# Nanobody variants against a GNAT family acetyltransferase

The target is a GNAT family acetyltransferase from Armatimonadota.

Target sequence: MEGMKCARLLIRRWSDSDDVGALTELLHRAYRKHLEANLNFVAATQPPEHTSRRIARGACWIAEREQGIVGTAMLEGPGDDDPNDPPLYRDPSVCVLSQFAVEPRMQGTGIGKALLAKVESEAIRLGAATLALDTSEKATDLIRMYERWGFRFVAFHQWGGNVNYRSVVMSKSLVPPLQE

Starting nanobody, numbered sequentially: QVQLVESGGGLVQAGGSLRLSCAVSGRILPASALGWFRQAPGKEREFVATIIWGTGSTLYADSVKGRFTISRDTAKNMVFLQMNSLKIEDTALYYCAVDRFPREGTYSEPSAYNYWGQGTQVTVSS

All structures and binding changes described here were predicted by computation, and none was checked experimentally.

## N114D

The nanobody's N114, in CDR3, only grazed target A56. Replacing it with aspartate was expected to reduce affinity sharply. The variant could not be placed reliably on the target, and so faint an original contact does not explain why.

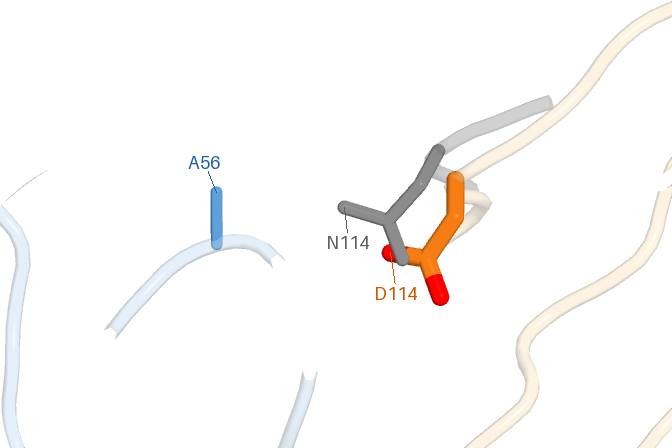
N114D near A56, with the old side chain gray, the new one orange and target residues blue. These views use one predicted model apiece and draw its polar contacts as dashes; the description keeps to bonds found in a majority of the models.

## P30F

In CDR1, P30 rested against target G127. With phenylalanine there, computed binding stayed about level, and the starting design remained the parent sequence. The ring merely brushed target L126 and G127, apparently finding little to grip.

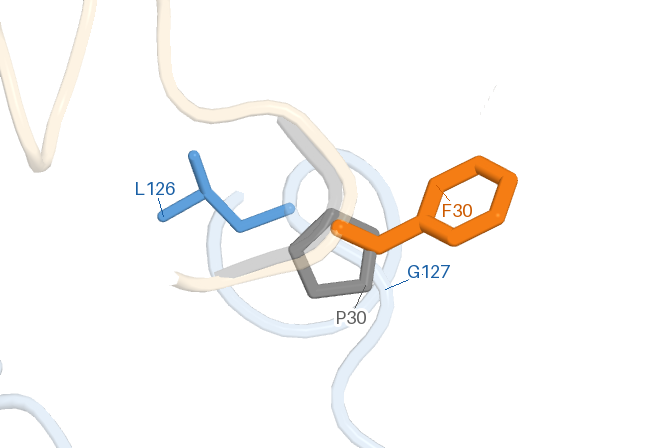
P30F beside target L126 and G127.

## F101G

F101, in CDR3, lay against target G58, A59, E76, G77 and L126, while its backbone hydrogen-bonded to target R13. The glycine variant came out far behind in the prediction. No dependable binding mode emerged, probably because removing the ring left this patch uncovered.

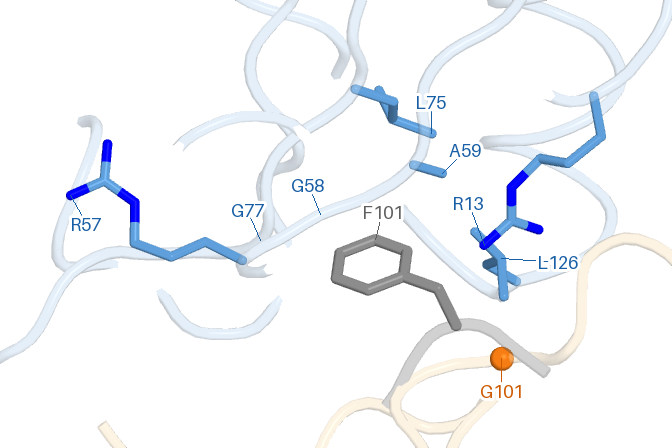
F101G laid onto the parent's pose, near target R13, A59 and L126.

## F101Y

This replacement added a hydroxyl to the same ring. It was expected to enhance affinity, and the variant became the parent sequence. Y101 kept the bond to R13 and the contacts with G58, A59 and L126. Both it and nanobody R100 now hydrogen-bonded to the backbone of target G77, which plausibly outweighed a lost salt bridge between nanobody R27 and target D81.

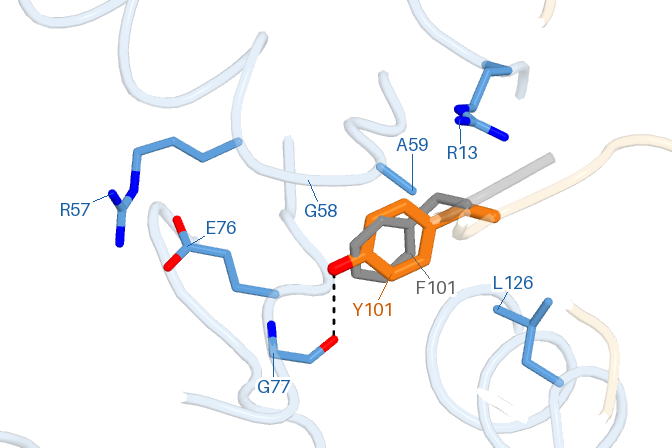
F101Y among target R13, A59, G77 and L126.

## A33R, R100L and Y101F

A33 had no lasting contact with the target, R100 hydrogen-bonded to the backbone of target G77 and P78, and Y101 also bonded to G77. Computed binding went down steeply with the three replacements. R33 stayed out of contact, L100 just skimmed target L126, and F101 still covered its patch. Losing the bonds to the G77–P78 loop was a likely cause, though no replacement was isolated.

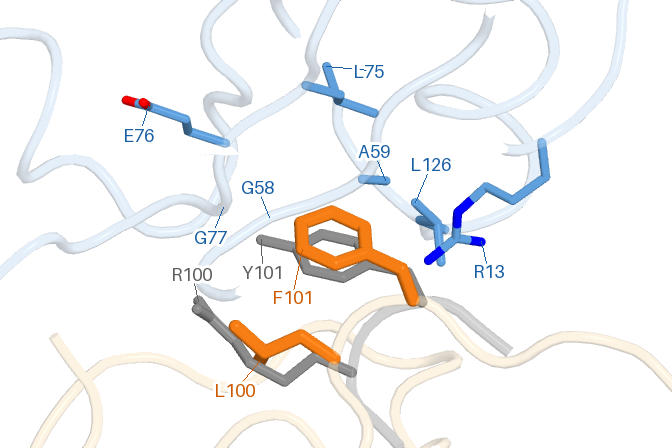
Y101F and R100L near target A59, G77 and L126.

## R100V

Here valine alone replaced the arginine that bonded to target G77 and P78. The change was expected to hurt badly, and the complex became uncertain. A short hydrocarbon side chain cannot donate hydrogen bonds, which may explain the loss.

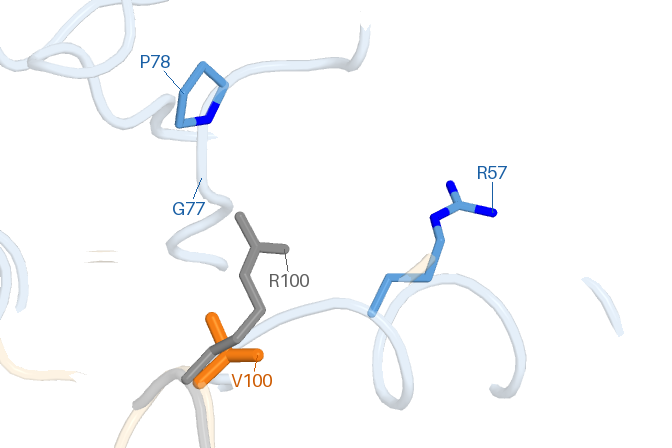
R100V beside target R57, G77 and P78.

## P102D

The backbone of P102, in CDR3, hydrogen-bonded to target R125. Aspartate put the variant far behind in the prediction, without a trustworthy placement. Although an acid might seem suited to a nearby arginine, proline's rigidity may have been needed to position the backbone.

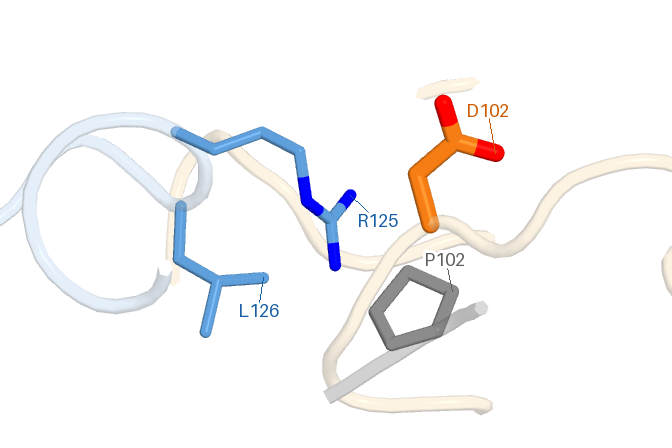
P102D laid onto the parent's pose, by target R125 and L126.

## R27K, A31E and R103Q

R27 touched target P78 and P92 and bonded to the backbone of G79 and R90. A31 lay against target L126, sharing a backbone hydrogen bond with it. R103 sat against the like-charged target R13 and bonded to the backbone of W14. Together, the replacements were expected to reduce affinity greatly. No convincing complex formed. Lysine may have failed to reproduce arginine's bonds, or glutamate may have crowded L126.

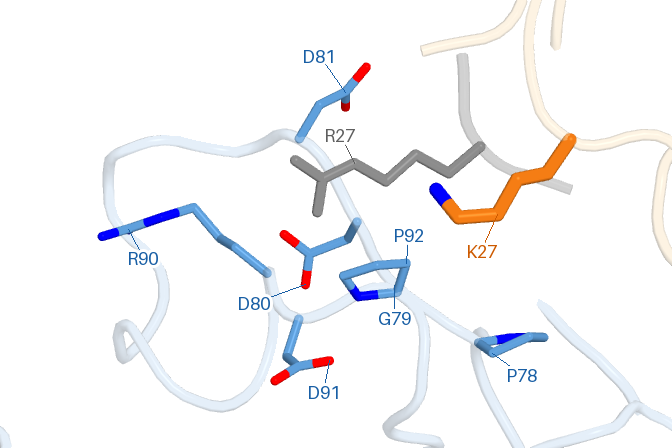
R27K near target P78, G79, D81, R90 and P92.

## A31I, Y101L and P102I

All three original residues met the target's R125–L126 helix end, with Y101 also covering G58 and A59. Computed binding fell a long way, and the docking was unreliable. Added bulk at 31, the missing aromatic ring or a looser CDR3 could each have contributed.

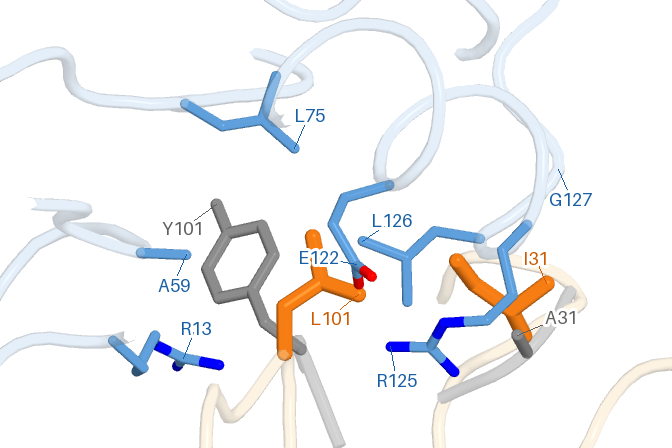
Y101L and A31I laid onto the parent's pose, near target A59, R125 and L126.

## R27H, L29A and Y101R

R27 held the target's loop around P78, L29 nestled against target P78, C95 and L126, and Y101 covered the adjoining patch. This combination was expected to hurt severely. It yielded no credible arrangement, perhaps because it shortened two CDR1 contact residues while putting a charge on a largely nonpolar surface.

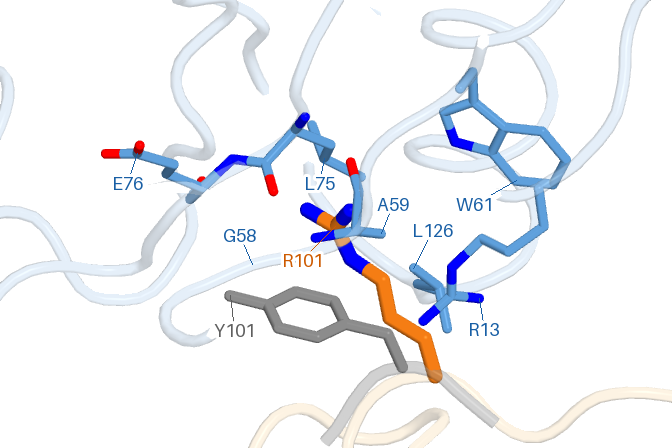
Y101R laid onto the parent's pose, near target R13, A59 and L126.

## L29W, P30A and Y101N

L29 and Y101 flanked target L126, and P30 touched target G127. The variant finished well behind in the prediction, with its position unresolved. Tryptophan may have been too large and asparagine too small, but their effects could not be separated.

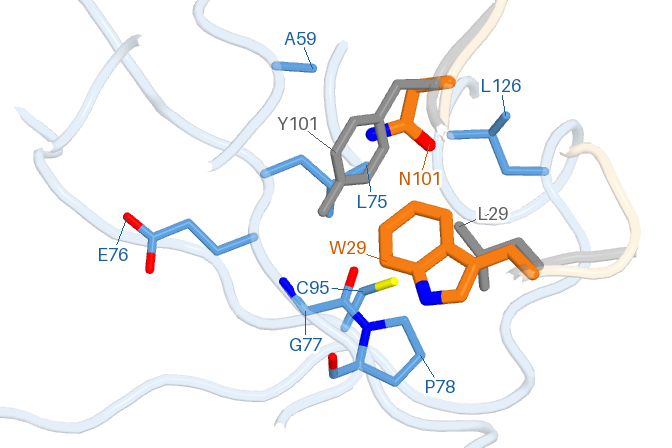
Y101N and L29W laid onto the parent's pose, around target P78, C95 and L126.

## R100G

Glycine removed the side chain that reached the backbone of target G77 and P78. Computed binding dropped heavily, and the model settled on no clear pose. As with valine, the loss of arginine's reach and hydrogen bonds seemed the likely reason.

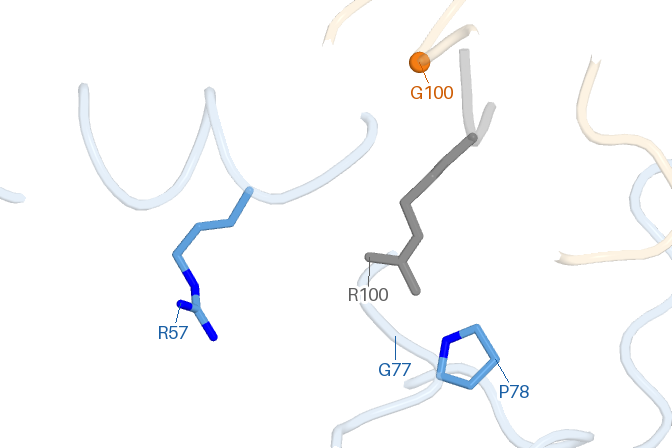
R100G laid onto the parent's pose, by target R57, G77 and P78.

## I28V

I28, in CDR1, made no persistent contact with the target. Trimming it to valine was expected to help, so this variant became the parent sequence. V28 also stayed clear, but neighboring R27 regained its salt bridge with target D81, suggesting an indirect effect on the loop's shape.

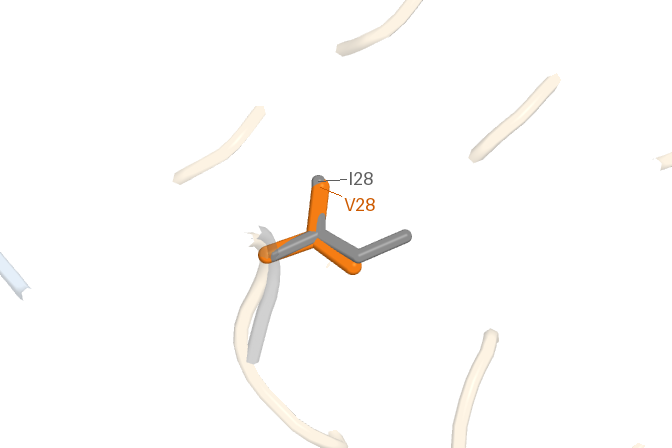
I28V, with no target residue close enough to be drawn.

## L29M

In the new parent sequence, L29 touched target P78, C95, L126 and A128. Methionine was expected to reduce affinity substantially. M29 lost A128, and nanobody R27 lost its packing against target P78 and P92, although Y101 gained contact with target G77. Leucine's branched shape may have braced CDR1 better than a flexible chain.

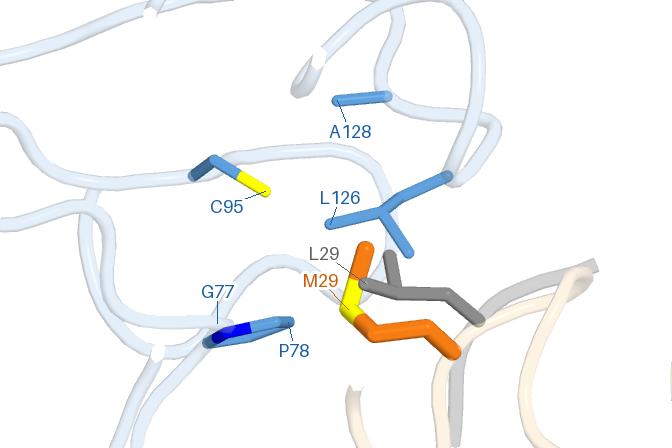
L29M among target P78, C95, L126 and A128.

## A31G, T55D and R103E

A31 touched target L126, T55 in CDR2 had no regular target contact, and R103 lay against target R13. Computed binding went up, and all three replacements were kept. G31 retained only the backbone bond to L126, D55 remained out of contact, and E103 rested against R13 without the bond to W14. Nanobody Y101 and P102 gained contacts with target L75 and L126, respectively, while the R27–D81 salt bridge disappeared again. Relief of charge repulsion at R13 was a plausible reason, but no replacement was tested alone.

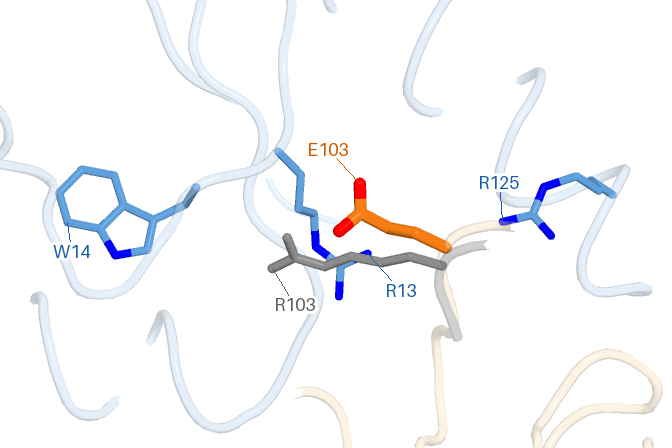
R103E near target R13, W14 and R125.

## The final design

The best design carried I28V, A31G, T55D, F101Y and R103E. It came out far ahead of the start in the prediction, with a confidently modelled interface.

Final sequence: QVQLVESGGGLVQAGGSLRLSCAVSGRVLPGSALGWFRQAPGKEREFVATIIWGDGSTLYADSVKGRFTISRDTAKNMVFLQMNSLKIEDTALYYCAVDRYPEEGTYSEPSAYNYWGQGTQVTVSS

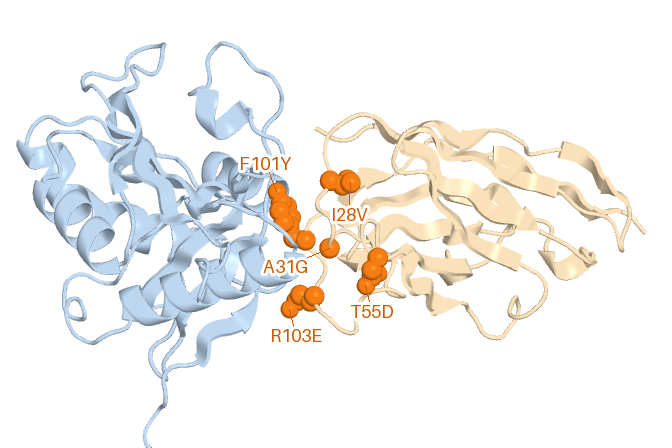
The final complex, with the target pale blue, the nanobody pale orange and the changed side chains as orange spheres.

## What the target wants

The predictions favor an interface carried by CDR1 and CDR3. Nanobody position 101 did best with an aromatic ring over target G58, A59 and L126, preferably tyrosine, which also bonded to G77. Arginine at 100 reached the target's backbone at P78, proline at 102 suited the R125–L126 helix end, and leucine at 29 fitted among P78, C95 and A128.

Valine was preferred to isoleucine at 28, and position 30 tolerated phenylalanine without gain. Arginine at 27, a small residue at 31 and glutamate at 103 facing target R13 are less certain preferences, since those positions changed only in combinations.

The predictions argue against removing the ring at 101, shortening R100, placing methionine at 29, or introducing aspartate at 102 or 114.